Fitting a nanobody to a DUF1830 domain-containing protein from Microcystis

A surface that mixes oily and charged groups poses a chemical problem: a binder must cover the nonpolar side chains without stranding charges away from water. The site on this target, a DUF1830 domain-containing protein from Microcystis, was such a surface, with valines and a phenylalanine near lysines on its strands, flanked by loops and a short helix. The binder was a nanobody of 121 residues.

Target sequence: MSNATVNQAIINCVYVNSTEKTAILKNNFDLIGQRRERVVEVGEKIFFKAPEWGHLEIFTYEMATMILEDRIPCRELAI

Starting nanobody sequence: QVQLVESGGGLVQPGGSLRLSCAASGISNDKYAVGWYRQAPGKQRELVARSFTRGYKYYADSVKGRFTISRDNDKSTVYLQMNSLKPEDTAVYYCNIDVVSDDEDTIEDSWGQGTQVTVSS

Predicted starting complex, target first:
């Protein structure tokens, strides 16, 4: 289900973990049937759906500390 | 069925240039993301460059400033321009295309068979 605002298009996105570490992806949006958080191993490619206004936050761990590596507008990952 | 045919690989001296092409057939819309990967002997396949429909492009650090990904939608063809080639660029290069189905429910993840690039004096 899209956000309660104006009928927003849902886009298909792809993310490839090109870091050297396991990545934790966190969405700033909620979609039925899709988790808000995902773990993506090094080199793994995943597909996900997002509203055009969505953002994807990429986290990794350094020692025991979670570090925000990037915040990407989902429209930049649209297929 | 999406089918991909790579070409343009070959043997080149260090400092030289090559342009790889990936001709795609069986694509029914323009909703596709494109990528180039490479695999050197004894190593894992790695992402080299990726181009998304909205214009965002990714390059591996080892190739930034030397490689340029581009696409010609009229020909359904993807290119990788490789300049200032180094011996460590030697690998089989693979084209990858992810195509969204017309109903937008599924994604077809397609790969070419690869083209060899060898950089040696």
């Amino acid at each position: 289900m899209s956000n309660a605002t104006v009928n927003q298009a849902i886009i298909n996105c792809v993310y490839v973990n090109s870091t050297e570490k396991t990545a934790i992806l966190k969405n700033n949006f909620d979609l039925i049937g899709q988790r808000r958080e995902r773990v993506v191993e090094v080199g793994e490619k995943i597909f996900f759906k997002a509203p055009e206004w969505g953002h994807l936050e990429i986290f990794t761990y350094e020692m025991a500390t979670m570090i925000l590596e990037d915040r990407i507008p989902c429209r930049e990952l649209a297929i | 069925q999406v089918q991909l045919v790579e070409s343009g690989g070959g043997l080149v001296q260090p400092g030289g240039s090559l342009r790889l092409s990936c001709a795609a057939s069986g694509i029914s819309n323009d909703k596709y993301a494109v990528g180039w990967y490479r695999q050197a002997p004894g190593k894992q396949r790695e992402l080299v460059a990726r181009s998304f429909t909205r214009g965002y492009k990714y390059y591996a650090d080892s190739v930034k400033g030397r490689f340029t990904i581009s696409r010609d939608n009229d020909k359904s063809t993807v290119y990788l321009q490789m300049n200032s080639l180094k011996p460590e660029d030697t690998a089989v290069y693979y084209c990858n295309i992810d195509v969204v189905s017309d109903d937008e429910d599924t994604i077809e993840d397609s790969w070419g068979q690869g083209t060899q690039v060898t950089v040696s004096s």

Residues are numbered sequentially along each chain, not by an antibody convention. All structures and binding effects here are computed estimates that only experiments could confirm. Each variant changed the nanobody and was compared with the baseline, the best design up to that point.

There was reason to expect that Ile107Asp would make binding much weaker. The binder's Ile107, in CDR3, had rested against the target's Phe47 and Ile79, and with aspartate no reliable binding arrangement emerged. A carboxylate probably cost too much to dehydrate between these nonpolar groups, though that did not show that isoleucine itself was needed.

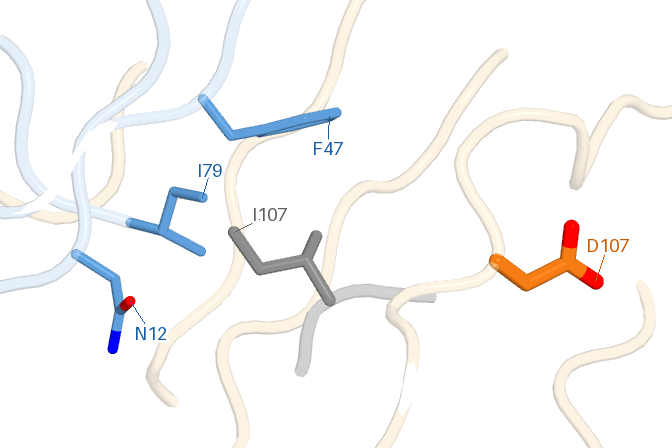
Ile107Asp laid onto the earlier pose near target Asn12, Phe47 and Ile79, with the old side chain gray, the new one orange and target residues blue. Dashes in these pictures mark polar contacts in a single prediction; the text follows the consensus of the predictions, so the two can differ.

The Phe52Gln + Asp109Trp substitutions reduced predicted affinity. The binder's Phe52, in CDR2, had covered target Val14 and Leu77, while Asp109 in CDR3 had formed a salt bridge with target Lys45 and touched Phe47. The variant could not be placed with confidence, and either the lost nonpolar cover or the lost charge pair could have been responsible.

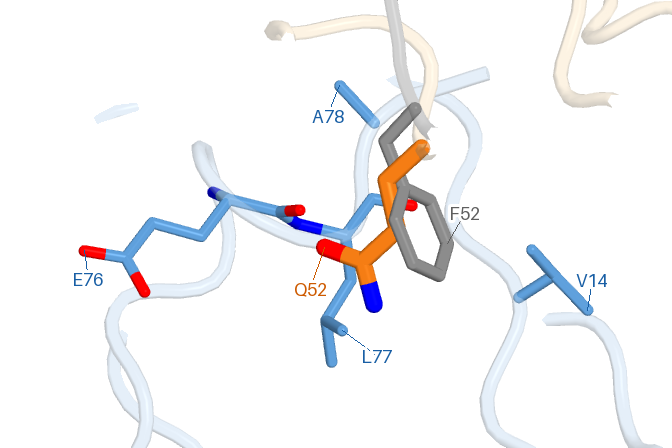
Phe52Gln laid onto the earlier pose near target Val14, Glu76 and Leu77.

Arg54Lys + Glu104Arg in the binder was expected to lower affinity. Arg54 in CDR2 had paired with target Glu52 and lain against Arg75 and Ala78, and the backbone of Glu104 in CDR3 had hydrogen-bonded to target Asn12 and Lys49. The new arrangement was uncertain. Lysine may have been a poor replacement for arginine's broad guanidinium group, or the new arginine may have been repelled by Lys49.

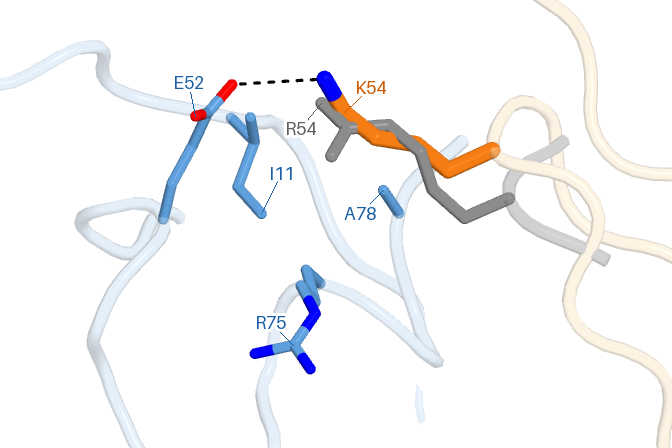
Arg54Lys near target Glu52, Arg75 and Ala78.

The computed effect of Ala33Ser + Tyr56Gly on binding was negative. The binder's Ala33 in CDR1 had touched target Ile79, and Tyr56 in CDR2 had leaned on target Glu76. Adding a hydroxyl to one contact while stripping the ring from the other left no dependable model of the complex, so the two costs could not be separated.

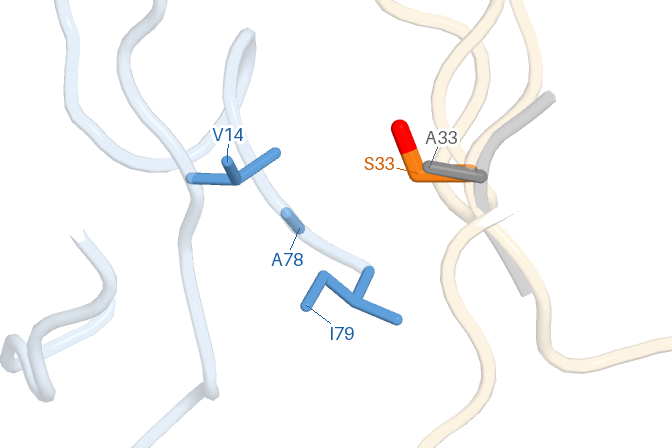
Ala33Ser near target Val14, Ala78 and Ile79.

With Thr53Leu + Val100Phe in place, the target was predicted to be engaged far worse than by the baseline. The binder's Thr53 in CDR2 had hydrogen-bonded to the backbone of target Ala78 and touched Ile79, while Val100 in CDR3 had met Asn12 and Ile79. No convincing fit remained. Both replacements were larger and leucine lacked a hydroxyl, suggesting crowding around Ile79, a lost hydrogen bond, or both.

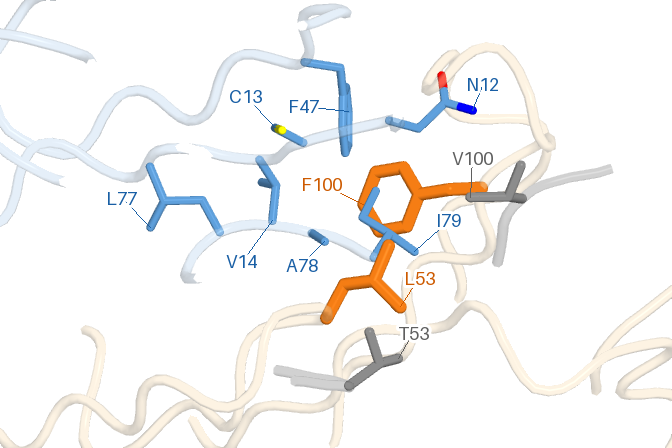
Thr53Leu + Val100Phe laid onto the earlier pose near target Asn12, Ala78 and Ile79.

Given Ala33Thr, the variant was expected to fall far short of the baseline in binding. This change stood alone, and exchanging the methyl group beside target Ile79 for a branched, polar side chain was enough to leave the binder's position unresolved. The likely lesson was that position 33 had little room to spare.

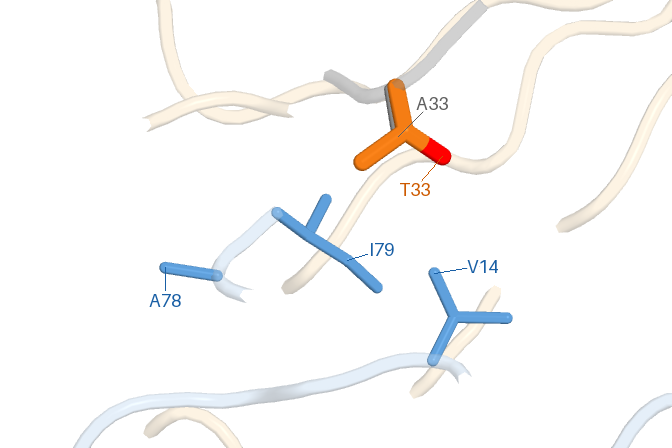
Ala33Thr laid onto the earlier pose near target Val14, Ala78 and Ile79.

There was reason to expect that Ala33Trp + Phe52Met would weaken binding greatly. No trustworthy complex replaced the one in which Ala33 met target Ile79 and Phe52 covered Val14 and Leu77. Methionine kept position 52 nonpolar, so the bulky indole at 33 was the more natural suspect, although the pair could not establish that.

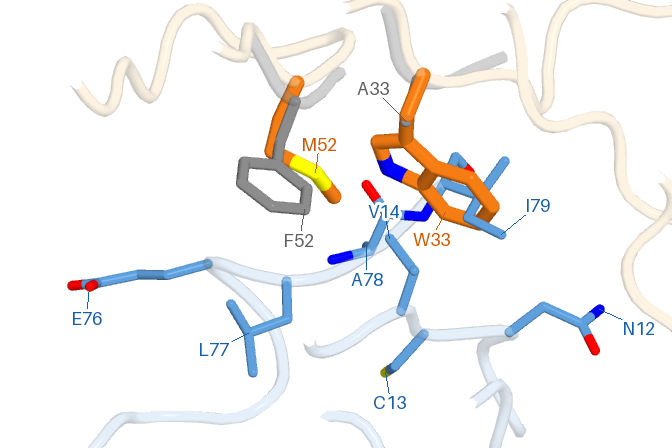
Ala33Trp + Phe52Met laid onto the earlier pose near target Val14, Leu77 and Ile79.

The Tyr58Ala substitution sharply reduced predicted affinity. The binder's Tyr58, in CDR2, had both rested on and hydrogen-bonded to Ser18 in a target loop. With alanine the binder found no well-defined position, suggesting that the ring, its hydroxyl or both helped anchor this edge of the interface.

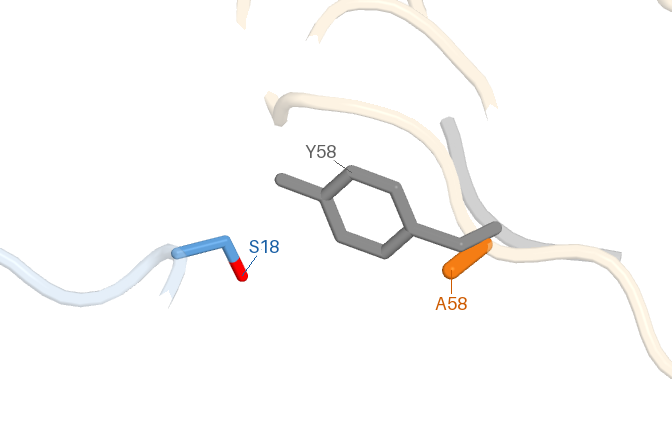
Tyr58Ala near target Ser18.

Tyr32Phe + Phe52Leu in the binder was expected to leave affinity about intact. Position 32, in CDR1, only grazed target Ile79 with either ring. Leu52 kept the contact with target Leu77 but no longer reached Val14, so a smaller nonpolar group seemed adequate there. The starting design remained the baseline.

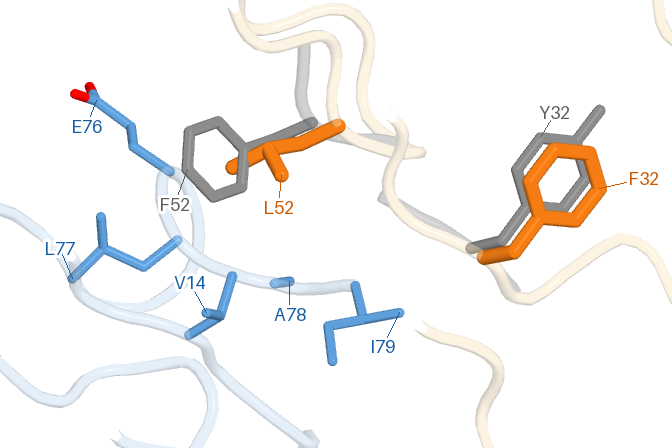
Tyr32Phe + Phe52Leu near target Val14, Leu77 and Ile79.

The computed effect of Arg54Thr + Asp109Ser on binding was strongly negative. Short neutral side chains replaced the binder's partners for target Glu52 and Lys45, and the modelled complex became unreliable. Charge pairing probably mattered, but the share belonging to each position was unknown.

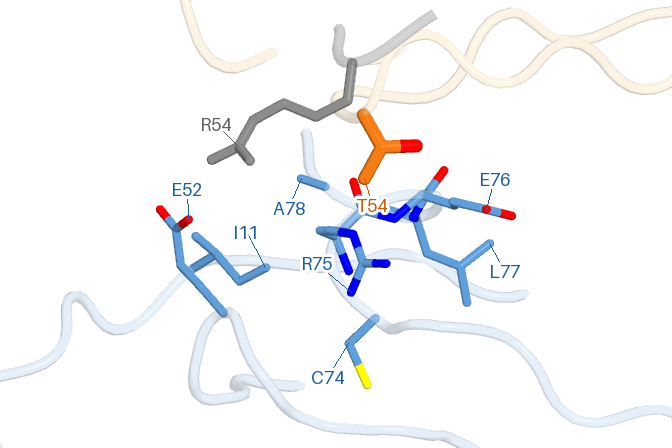
Arg54Thr laid onto the earlier pose near target Glu52, Arg75 and Ala78.

With Lys31Ser + Ile107Gly in place, the target was predicted to be engaged better than by the baseline. In CDR1, Lys31 had only brushed target Ile79, whereas Ser31 hydrogen-bonded to its backbone. Gly107 gave up isoleucine's packing and retained just a faint contact with Phe47. Elsewhere, the binder's Arg50 shifted from target Val14 to Val16 and Asp98 gained Val14, while Ala33 lost its contact with Ile79 and Glu104 its hydrogen bond to Asn12. Smaller side chains may have let the loops settle differently, though neither change could be credited alone. This variant became the baseline.

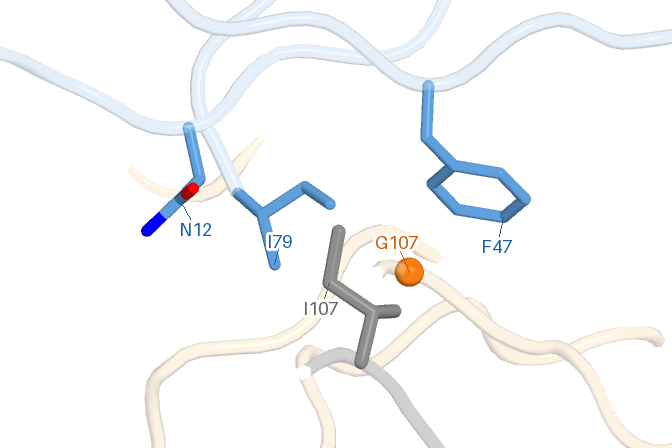
Ile107Gly near target Asn12, Phe47 and Ile79.

Given Ser31Ala + Tyr32Leu, the variant was expected to bind far less well than the new baseline. Alanine removed the hydroxyl that had reached the backbone of target Ile79, and leucine replaced a ring that had scarcely met that residue. No clear binding mode survived. The hydrogen bond need not have been the cause, since the ring may have supported the shape of CDR1.

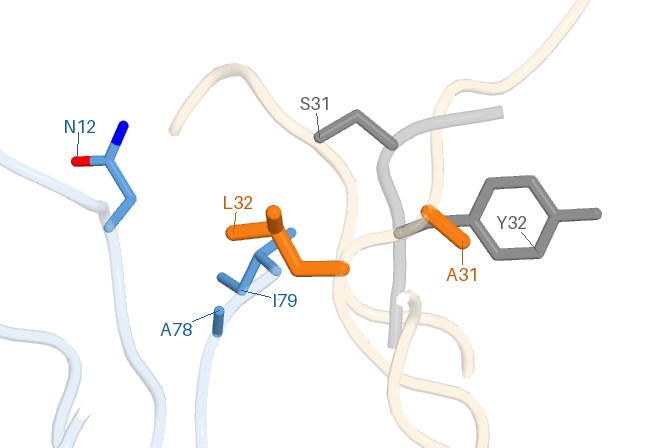
Ser31Ala + Tyr32Leu laid onto the earlier pose near target Asn12, Ala78 and Ile79.

There was reason to expect that Asp98Leu would make binding much weaker. The binder's Asp98, in CDR3, had lain against target Val14, Phe47 and Lys45, forming a salt bridge with the lysine. Leucine might have suited the nonpolar neighbours, yet the variant could not be positioned reliably. Pairing with Lys45 was apparently worth more than extra nonpolar surface.

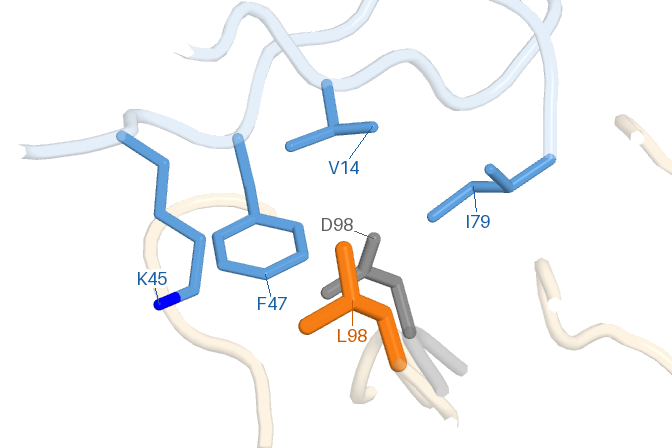
Asp98Leu near target Val14, Lys45 and Phe47.

The Ser28Gly substitution enhanced predicted affinity. Neither residue at this CDR1 position made lasting contact with the target, although the binder's Thr53 gained packing against target Ala78. The contacts did not really explain the result; glycine may have permitted a more favorable loop shape. The change was carried into the baseline.

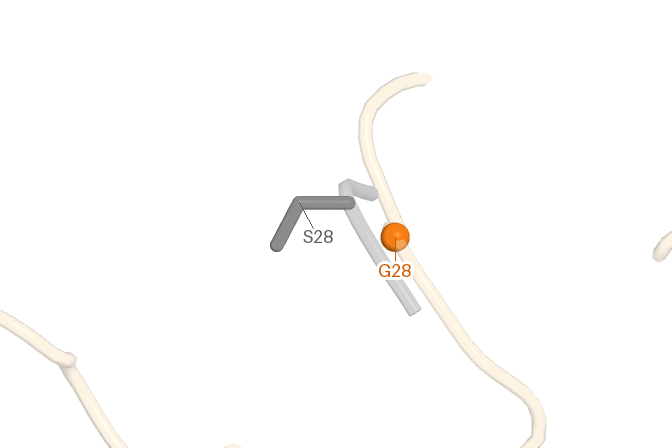
Ser28Gly, with no target residue close enough to be drawn.

Asp109Phe in the binder was expected to lower affinity greatly. Asp109 had formed a salt bridge with target Lys45, and with phenylalanine the arrangement of the two proteins was in doubt. This single change supported what the paired changes at 109 had hinted: the position seemed to need a carboxylate, even with the target's aromatic Phe47 nearby.

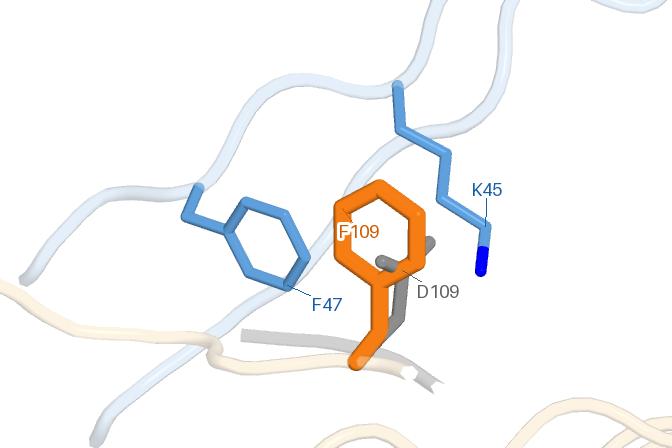
Asp109Phe near target Lys45 and Phe47.

The computed effect of Gly107Trp + Glu108Trp on binding was strongly negative. Both original CDR3 residues had only skimmed target Phe47. Trp107 now packed against it, while Trp108 made no consistent target contact. The binder's Phe52 gained target Ala78 but lost Val14, and packing of Thr53 on Ala78 and Tyr58 on Ser18 disappeared. The added bulk seemed to buy a local contact by displacing CDR2.

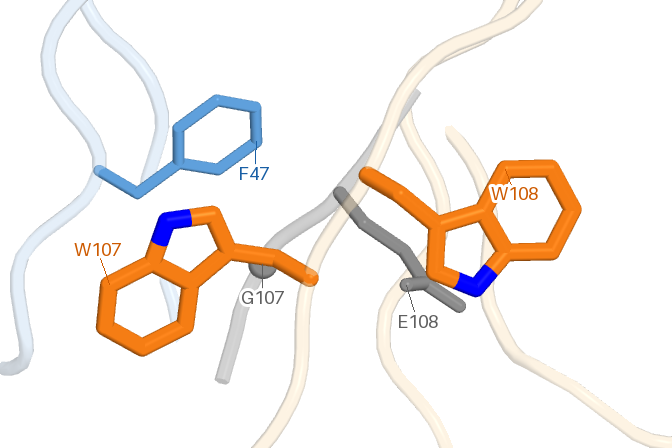
Gly107Trp + Glu108Trp near target Phe47.

With Ser31Glu + Phe52Tyr in place, the target was predicted to be engaged about as well as by the baseline. Glu31 lost serine's hydrogen bond to target Ile79, while Tyr52 kept the ring's contacts with Val14, Glu76 and Leu77 and added a hydrogen bond to the Val14 backbone. Packing against target Lys45 passed from the binder's Asp98 to Asp109. Gains and losses may have cancelled, and neither change was retained.

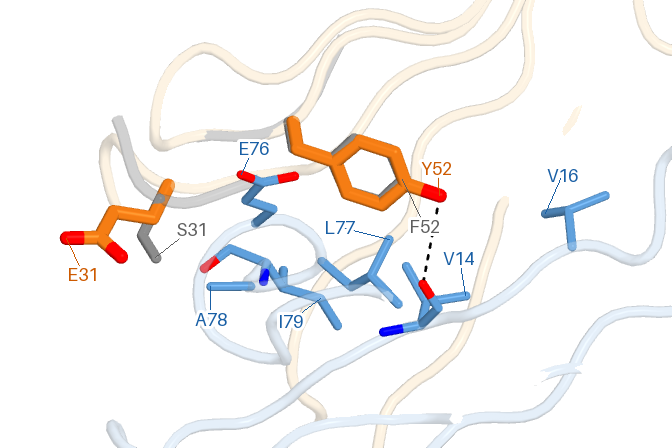
Ser31Glu + Phe52Tyr near target Val14, Leu77 and Ile79.

Given Phe52Tyr + Thr53Ser, the variant was expected to surpass the baseline in binding. Tyr52 again covered target Val14, Glu76 and Leu77, this time without the hydrogen bond. Ser53 kept threonine's backbone-to-backbone hydrogen bond with Ala78 and its contact with Ile79, gave up packing on Ala78, and added hydrogen bonds to the backbones of both. The binder's Asp98 lost its packing on Lys45 but kept the salt bridge. Shedding a methyl group may have let the hydroxyl at 53 sit better, although serine was not tried alone. Both changes were kept.

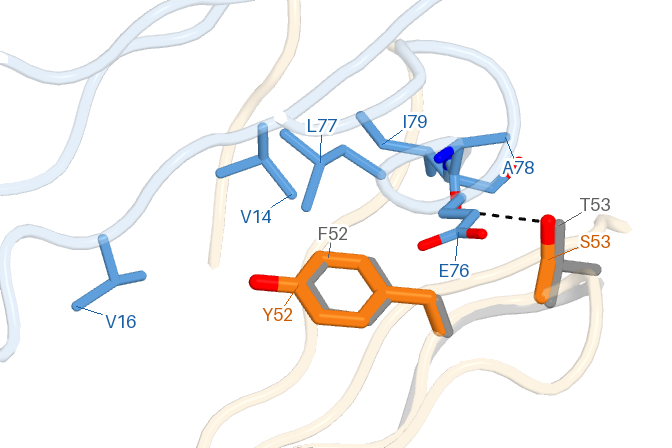
Phe52Tyr + Thr53Ser near target Val14, Leu77, Ala78 and Ile79.

That variant was the best design overall, carrying Ser28Gly + Lys31Ser + Phe52Tyr + Thr53Ser + Ile107Gly. It was predicted to bind far better than the starting nanobody, with a confidently modelled interface that also included a salt bridge from its Asp105 to target Lys49.

Final nanobody sequence: QVQLVESGGGLVQPGGSLRLSCAASGIGNDSYAVGWYRQAPGKQRELVARSYSRGYKYYADSVKGRFTISRDNDKSTVYLQMNSLKPEDTAVYYCNIDVVSDDEDTGEDSWGQGTQVTVSS

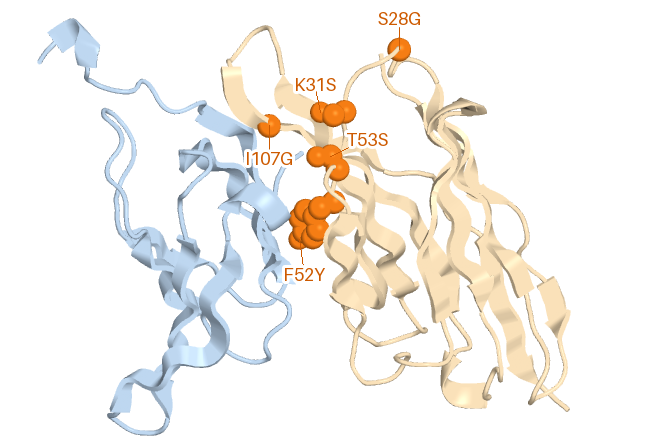
The whole final complex, with the target pale blue, the binder pale orange and side chains that differ from the start as orange spheres.

The predictions favored a binder that met target Lys45 with aspartates at 98 and 109 and kept Tyr58 against target Ser18, each supported by a single change. Paired changes gave softer support for Arg54 opposite target Glu52 and for a ring or leucine at 52 over target Leu77, with tyrosine in the best design. Around target Ala78 and Ile79, the predictions favored compact side chains: serines at 31 and 53 to reach the backbone, alanine at 33 and, less certainly, valine at 100. Glycine suited 28 and accompanied a predicted gain at 107. They disfavored enlarging position 33, placing aspartate at 107, loading 107 and 108 with tryptophans, and trading the partners of Lys45 for nonpolar bulk.